Designing a nanobody against a NifU N-terminal domain protein

The surface this nanobody covers is mostly helical, with a patch of nonpolar side chains flanked by acidic and polar ones. It belongs to the NIF system FeS cluster assembly NifU N-terminal domain-containing protein from Candidatus Paceibacterota. Every structure and outcome here is computed, and none is measured.

Target sequence: MDDLYHEELLEAARNPHNKGQLPDADLSSPPATNSCGDSCHIFLKLSDDKRSISTLSWEGTGCVISTASLSLLSDHIRGKKVIEVLAWDEQTLLGWLGIESFSTARKKCLLLGLNTVQKLLAKT

Starting nanobody: QVQLVESGGGLVQAGGSLRLSCAASGATFSRLVMTWFRQAPGKEREFVAAVTPKNGFTTYLPSVKGRFTISRDNAKNTVYLQMSSLKPEDTAVYYCGGLYVSPDPSKPPIDYWGQGTQVTVSS

The predicted pose of the binder on its target:
Amino acid sequence: MDDLYHEELLEAARNPHNKGQLPDADLSSPPATNSCGDSCHIFLKLSDDKRSISTLSWEGTGCVISTASLSLLSDHIRGKKVIEVLAWDEQTLLGWLGIESFSTARKKCLLLGLNTVQKLLAKT
Amino acid sequence: QVQLVESGGGLVQAGGSLRLSCAASGATFSRLVMTWFRQAPGKEREFVAAVTPKNGFTTYLPSVKGRFTISRDNAKNTVYLQMSSLKPEDTAVYYCGGLYVSPDPSKPPIDYWGQGTQVTVSS
């Protein structure tokens, strides 16, 4: 197993990026949960034409995987087109982590943040 | 590798309807975000609509929301744009697009484009 993979997960858990509320967000989700007991609340600021993500901020609690996923999502989403973000999936997130696959239970932790963002963007 | 061919354009009176089709060839249709863009003479290409491959999420240019509907038929490798309540300002060449987003963050998305189909809305 790649030592870099373990260090990225542990670092995200200790120092998650972009955690916090965003008072003037363009979009915010209701709190979302999964069967693993993870929770998140997503705040998005969009570009002026509303076709790109300016920033993502988030609140929540959860396991190391859900925290790392939200932290990485918040970094990778900056400046991305909405249609690109809507195309992201499990393979996208695993690629950021350098992981080939997860168990079914870990997939739920991995995907909570992304699914929440995509549902929020699809309503616009 | 991916080829996109639009059809269904033409001349239509304001208030009318038109359905565009885009046939895709290639093995990757089921992984593409399918899109429609348009370009009026002397203007930049403008996003119109998109539909995602797995969840079927749609998004629209605000000025067409409620009038245009994008849909996809994965069995036929085809995407559609149903246009209604057409206005003269909808006159443009309409381009079908396909967007592949790699899971590798060091790789840019890959855009595929068709040749376009003309839509002309007369008053």
């Amino acid at each position: 197993m790649d030592d870099l993979y373990h260090e990225e997960l542990l670092e995200a858990a200790r120092n998650p990026h972009n955690k916090g509320q965003l008072p003037d967000a363009d979009l915010s989700s209701p709190p979302a949960t999964n069967s693993c007991g993870d929770s998140c609340h997503i705040f998005l600021k969009l570009s002026d034409d509303k076709r790109s993500i300016s920033t993502l901020s988030w609140e929540g609690t959860g396991c190391v995987i859900s925290t790392a996923s939200l932290s990485l999502l918040s970094d990778h989403i900056r400046g991305k087109k909405v249609i690109e973000v809507l195309a992201w999936d499990e393979q996208t997130l695993l690629g950021w982590l350098g992981i080939e696959s997860f168990s079914t239970a870990r997939k739920k932790c991995l995907l909570l943040g992304l699914n929440t963002v995509q549902k929020l963007l699809a309503k616009t | 590798q991916v080829q996109l061919v639009e059809s269904g354009g033409g001349l239509v009176q304001a208030g009318g309807s038109l359905r565009l089709s885009c046939a895709a060839s290639g093995a990757t249709f089921s992984r593409l975000v399918m899109t429609w863009f348009r370009q009026a003479p002397g203007k930049e290409r403008e996003f119109v609509a998109a539909v995602t491959p797995k969840n079927g999420f749609t998004t629209y240019l605000p000025s067409v929301k409620g009038r245009f509907t994008i849909s996809r038929d994965n069995a036929k490798n085809t995407v559609y744009l149903q246009m209604s309540s057409l206005k003269p300002e909808d006159t443009a060449v309409y381009y079908c697009g396909g967007l592949y987003v790699s899971p590798d963050p060091s790789k840019p998305p890959i855009d595929y484009w068709g040749q376009g189909t003309q839509v002309t809305v007369s008053s």

Numbering runs sequentially along each chain and follows no antibody scheme. Target residues are always identified as such, and all others belong to the binder.

In the starting model, all three binding loops, CDR1 to CDR3, reach the target. Val33, Ala50, Thr52, Phe57, Leu99 and the framework residue Phe47 gather around the target's nonpolar Ile83, Leu86 and Ala87. Lys54 forms a salt bridge with target Asp89, while CDR3 stretches from target Glu84 to target Gly95 and Trp96. Each design is made from the best one so far, called the reference, and compared with it. The starting nanobody is the first reference.

The first design carries Asp111Glu, which lengthens an acidic CDR3 side chain that has no stable contact with the target. It ranks better and becomes the reference. Glu111 has no stable contact either, so the interface offers no direct explanation for the gain.

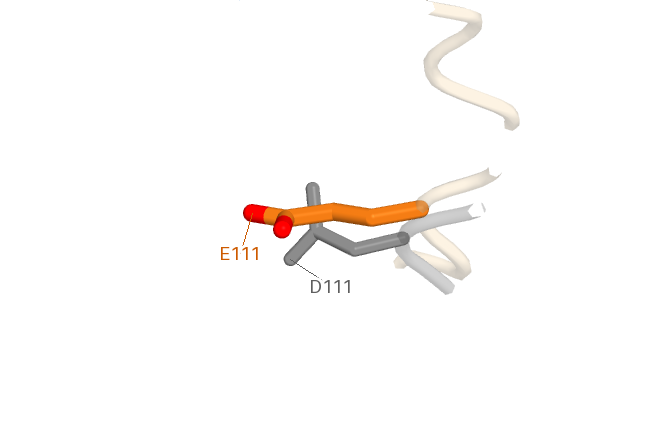
Asp111Glu, with the old side chain in gray and the new one in orange; target residues, blue in these close-ups, are too distant to appear here. These views use one predicted model apiece and draw its polar contacts as dashes; the text goes by what most predictions agree on, which may be fewer bonds.

Leu99Val shortens a CDR3 residue that lies against target Ile83 and Glu84. The predicted effect is neutral, and the reference keeps leucine. Valine reaches only target Ile83. Elsewhere, Val33, Thr35 and Thr59 gain contacts with target Leu86, Ile83 and Ala122, respectively, while the Lys54 salt bridge disappears. These gains and losses may roughly cancel.

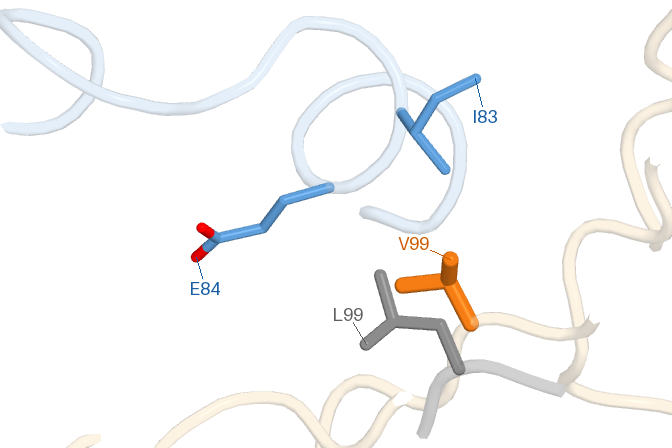
Leu99Val beside target Ile83 and Glu84.

In CDR2, Thr59Ser removes a methyl group from a residue resting on target Leu86. This design ranks far worse and is set aside. It cannot be placed on the target with confidence, so its contacts are unknown. Because serine keeps the hydroxyl, the result suggests that threonine's methyl group, or the branched shape it creates, matters here.

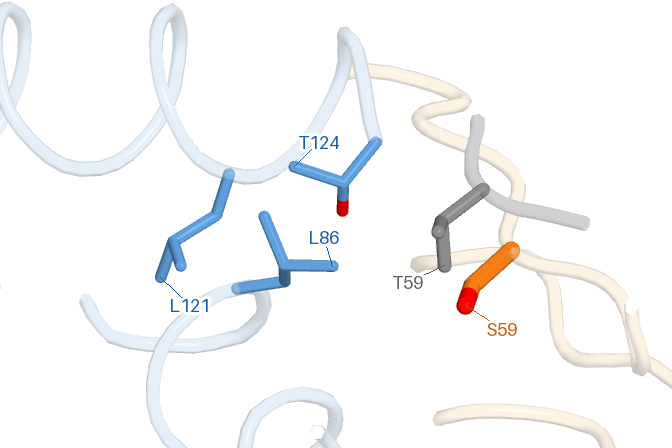
Thr59Ser with target Leu86, Leu121 and Thr124.

Pro53Leu replaces a CDR2 proline that makes no lasting contact with the target. The substitution is expected to help, and it joins Glu111 in the reference. Leu53 gains no lasting contact, and a hydrogen bond between Arg31 and target Gln91 is lost, so the contacts do not account for the result. Proline restricts the backbone, and removing it may let the loop settle differently.

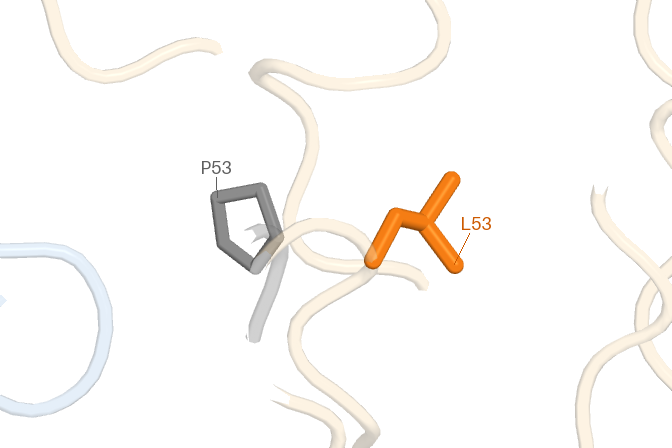
Pro53Leu, with no target residue near enough to draw.

Lys54Gly removes the CDR2 side chain that pairs with target Asp89. The predicted effect is negative, and lysine stays. Glycine has no steady partner, although Thr52 now meets target Ala87 and Asn55 hydrogen-bonds to the backbone of target Leu86. Those additions apparently fail to repay the lost charge pair, or the flexibility that glycine brings, in this setting.

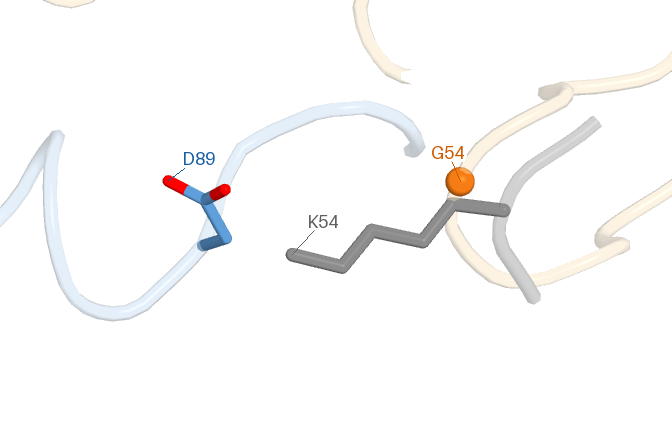
Lys54Gly next to target Asp89.

The next design combines Leu53Pro and Asn55Lys in CDR2 with Asp104Ser in CDR3. None of the outgoing residues touches the target consistently. It ranks about level with the reference and is not kept. Lys55 forms hydrogen bonds with target Asn115 and Gln118, while Pro53 and Ser104 remain unengaged. The new bonds might offset the return of the less favored proline, but the three effects cannot be separated.

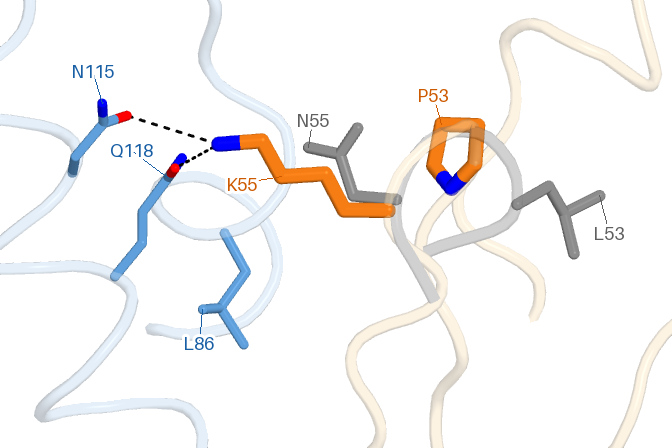
Asn55Lys and Leu53Pro with target Leu86, Asn115 and Gln118.

Lys107Glu reverses a charge in CDR3, at a position with no steady target partner. The design ranks worse and is dropped. Glu107 has no partner either, which leaves the cause open. One possibility is that added negative charge is unwelcome, even at a distance, opposite a surface bearing target Glu84 and Asp89.

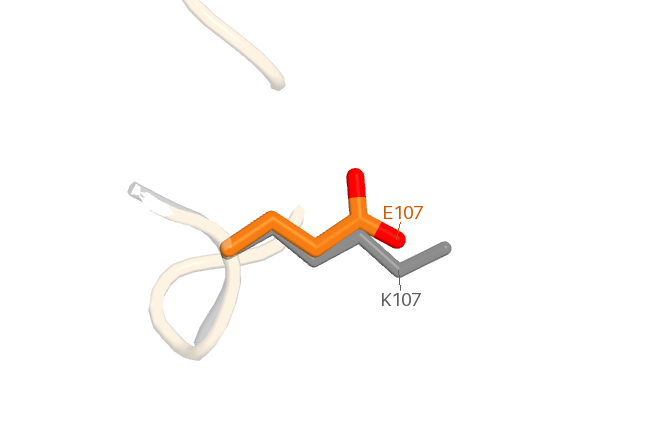
Lys107Glu, with no target residue close enough to show.

At the neighboring position, Pro108Lys exchanges a proline that also lacks a stable target contact for a flexible, positively charged residue. The ranking is essentially unchanged, so the reference stands. Lys108 finds nothing to hold on the target, which suggests that simply adding a positive charge to this loop is not enough.

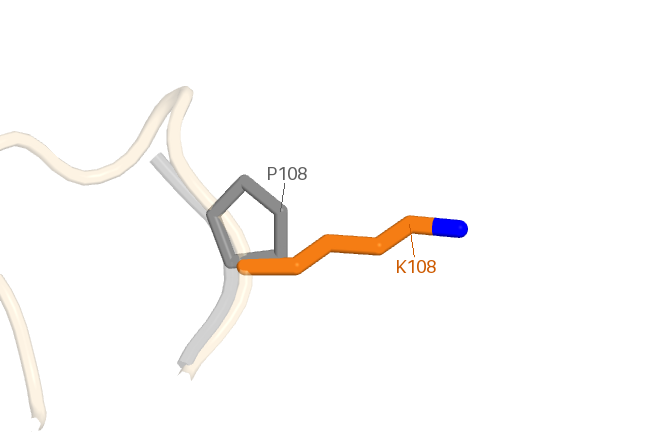
Pro108Lys, with the target out of drawing range.

Val33Phe puts an aromatic ring in CDR1, where valine sits against target Ile83 and Ala87. The predicted effect is strongly negative, and valine is retained. No reliable bound arrangement emerges. A likely reason is that the space over these target residues is too shallow for the ring, which would hold the two surfaces apart.

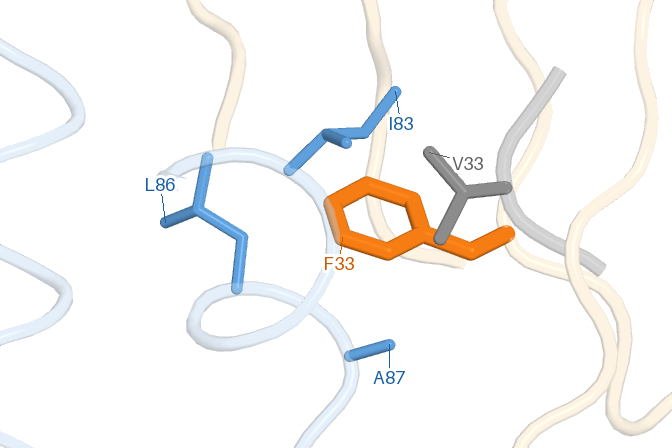
Val33Phe with target Ile83, Leu86 and Ala87.

Thr59Ser now comes up in the reference containing Leu53, where the threonine only grazes target Ile83, Leu86 and Thr124. It ranks worse, though less severely than before, and is not adopted. This time serine is modelled with a hydrogen bond to target Arg51. The bond evidently does not replace what threonine provides, perhaps a little nonpolar bulk at the edge of the patch or a better-ordered side chain.

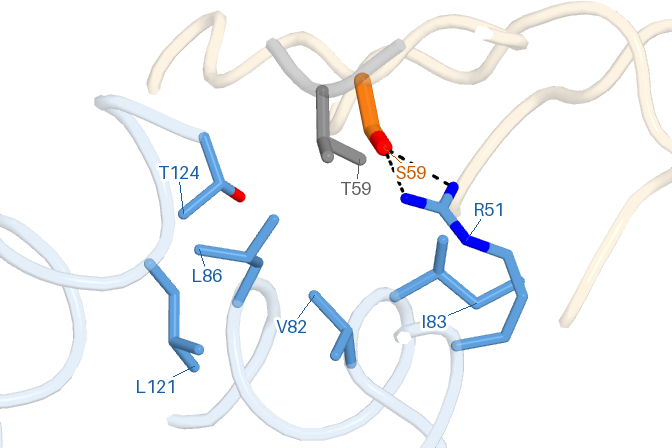
Thr59Ser among target Arg51, Ile83, Leu86 and Thr124.

Thr52Phe enlarges a CDR2 residue that presses on target Leu86. This substitution is expected to hurt a great deal, and the reference keeps threonine. The variant has no dependable position on the target. As at position 33, crowding is a reasonable inference: a nonpolar partner rewards a larger side chain only when there is room for it.

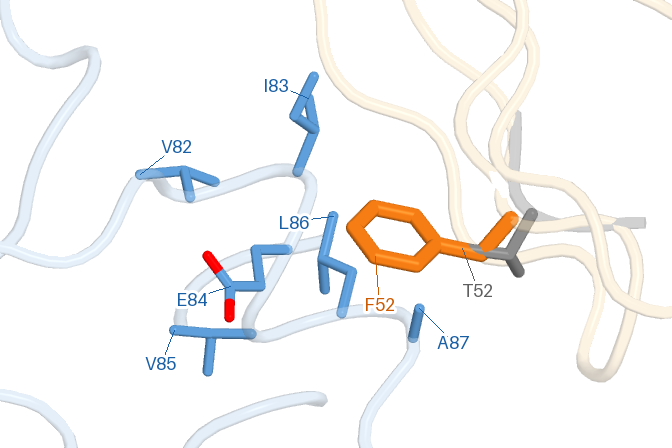
Thr52Phe laid onto the reference's pose, with target residues Val82 through Ala87.

Phe57Ala strips the ring from a CDR2 residue spanning target Leu86, Gln118 and Ala122. The design ranks far worse and is discarded, and its placement is too uncertain to read contacts from. The ring bridges two helical stretches of the target, and alanine's single methyl group probably leaves that area uncovered.

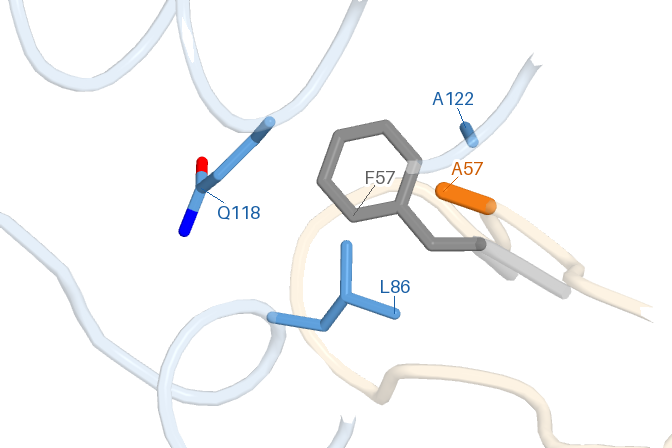
Phe57Ala facing target Leu86, Gln118 and Ala122.

Phe57His offers those same target residues a smaller, more polar ring. The predicted effect is negative, though milder than with alanine, and phenylalanine stays. His57 still lies against target Leu86 and Gln118 but misses target Ala122, and Lys65 loses its hydrogen bond to the backbone of target Thr124. Together, the two substitutions suggest that a flat ring does part of the job and that a larger, nonpolar one does it better.

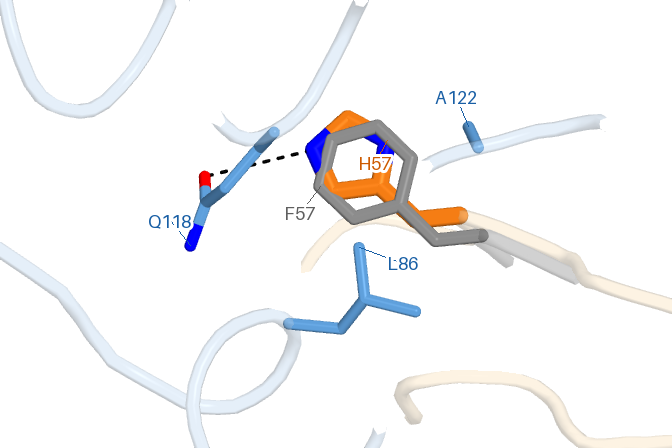
Phe57His alongside target Leu86, Gln118 and Ala122.

Arg31His, Ala50Val and Thr59Ala arrive together. In the reference, Arg31 of CDR1 forms a salt bridge with target Asp89. In CDR2, Ala50 brushes target Ile83, and Thr59 lightly meets target Ile83, Leu86 and Thr124. The combination ranks far worse and is not kept. With no trustworthy model of the complex, the cause could be the lost positive charge, crowding at position 50, the loss of threonine, or a mixture of these.

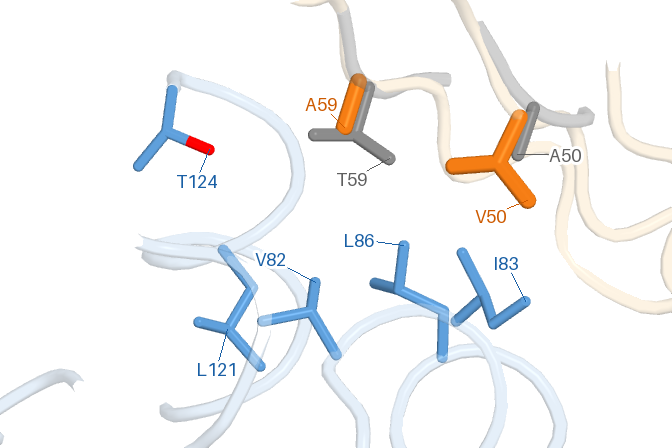
Thr59Ala and Ala50Val laid onto the reference's pose, near target Ile83, Leu86 and Thr124.

Another design joins Leu53Pro with the CDR3 substitutions Ser102Pro and Asp104Asn, all at positions without a persistent target contact. It ranks worse, leaving the reference in place. The new residues make no persistent contact either, but the salt bridge between Arg31 and target Asp89 is gone. Altered loop shape could explain that indirect loss, although no single substitution can be blamed.

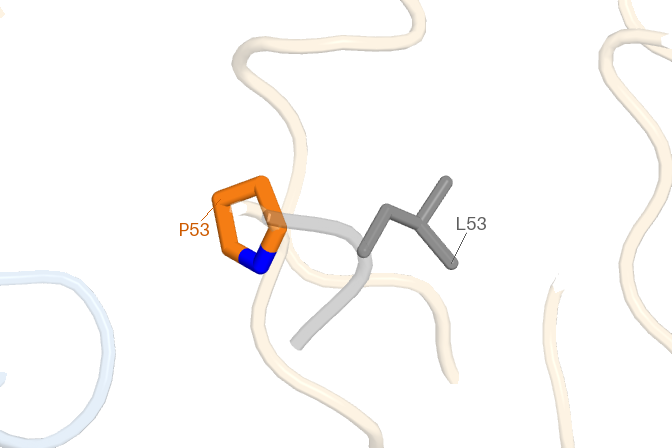
Leu53Pro, with no target residue within drawing distance.

Thr35Ile makes a residue at the end of CDR1 larger and nonpolar, where threonine just reaches target Ile83. The change is expected to hurt and is not carried forward. Ile35 does sit more fully against target Ile83, so the contacts alone do not explain the outcome. The extra bulk or the missing hydroxyl may disturb the nanobody's own packing.

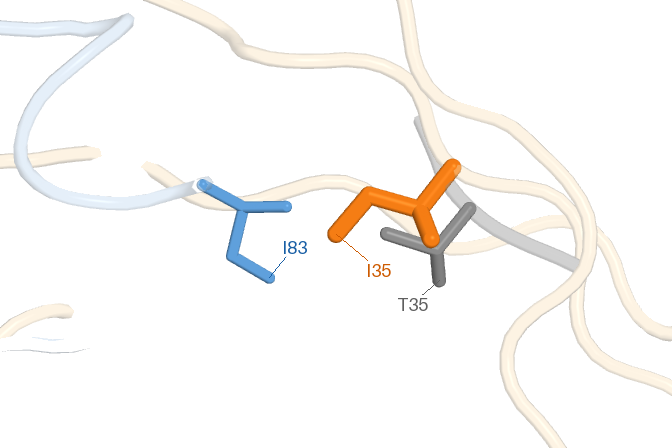
Thr35Ile beside target Ile83.

Val33Asn swaps the valine lying on target Ile83 and Ala87 for a polar residue of similar size. The design ranks far worse, yields no convincing complex and is set aside. An amide buried against these nonpolar side chains would give up hydrogen bonds to water with little to replace them. Polarity therefore seems to matter at this position as well as size.

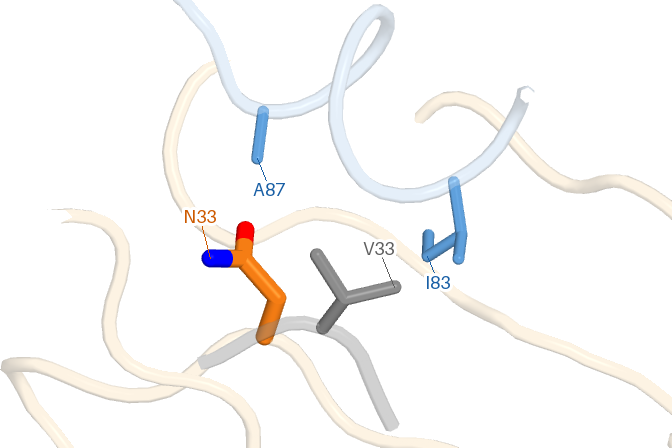
Val33Asn opposite target Ile83 and Ala87.

Leu32Ile, Val33Ala and Lys54Gly change CDR1 and CDR2 at once. Leu32 has no regular target contact, Val33 rests on target Ile83 and Ala87, and Lys54 pairs with target Asp89. The predicted effect is positive, and this design becomes the reference. Ala33 keeps the contact with target Ala87, while Ile32 and Gly54 have no steady partners. Arg31, Thr52 and Leu53 gain packing against target Gln91, Gln118 and Asp89, respectively. Meanwhile Phe47 leaves target Arg51, and Phe57 leaves target Leu86 and Ala122.

Lys54Gly alone ranks worse on the same background, so one or both CDR1 substitutions appear to outweigh or alter its effect. A smaller nonpolar residue at position 33 may let the nanobody seat itself differently, but no design isolates that change.

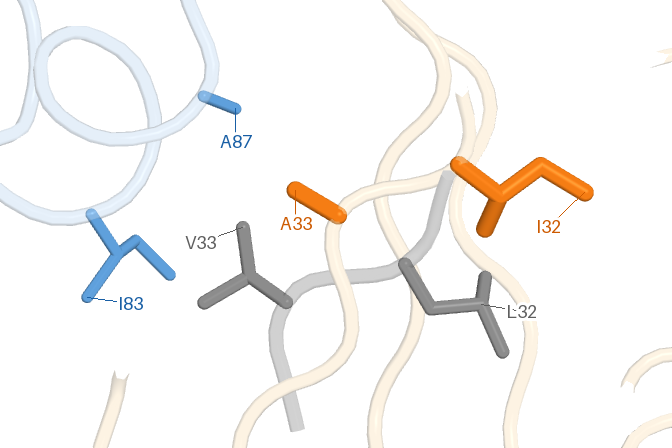
Val33Ala and Leu32Ile with target Ile83 and Ala87.

This last reference is the best design overall and ranks far better than the starting nanobody. It carries Leu32Ile, Val33Ala, Pro53Leu, Lys54Gly and Asp111Glu.

Final nanobody: QVQLVESGGGLVQAGGSLRLSCAASGATFSRIAMTWFRQAPGKEREFVAAVTLGNGFTTYLPSVKGRFTISRDNAKNTVYLQMSSLKPEDTAVYYCGGLYVSPDPSKPPIEYWGQGTQVTVSS

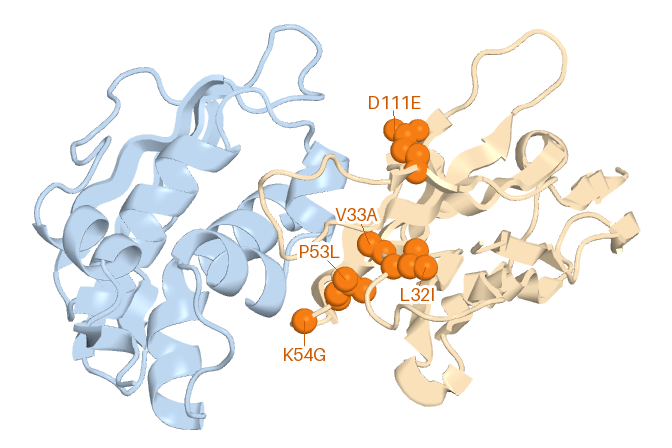
The whole final complex, with the target in pale blue, the binder in pale orange and the side chains that differ from the start as orange spheres.

The final interface is predicted with confidence. Over the target's nonpolar patch, the predictions favor compact side chains: Ala33 on target Ala87, and Thr52 on target Leu86 and Gln118. They favor a large nonpolar ring at position 57, now against target Asn115, Gln118 and Lys119. They also favor threonine at position 59, which touches target Ala122 and hydrogen-bonds to its backbone.

Around this center, Arg31 supplies the positive charge for target Asp89 and lies against target Gln91. Leu53 also meets target Asp89, and Asn55 hydrogen-bonds to target Asn115 and Gln118. CDR3 adds nonpolar cover, with Leu99 on target Glu84 and Ala87, Val101 on target Trp88, Pro105 on target Gly95 and Trp96, and Pro109 on target Glu84. Of these four, only position 99 is varied, and valine serves about as well there.

The predictions disfavor an aromatic ring at position 33 or 52, a polar amide at 33, a smaller residue at 57, serine at 59, isoleucine at 35 and glutamate at 107. They accept the loss of Lys54 only alongside the substitutions at 32 and 33. Overall, they favor a binder that fits closely over the nonpolar patch, keeps a broad ring beside it and offers target Asp89 a positively charged partner.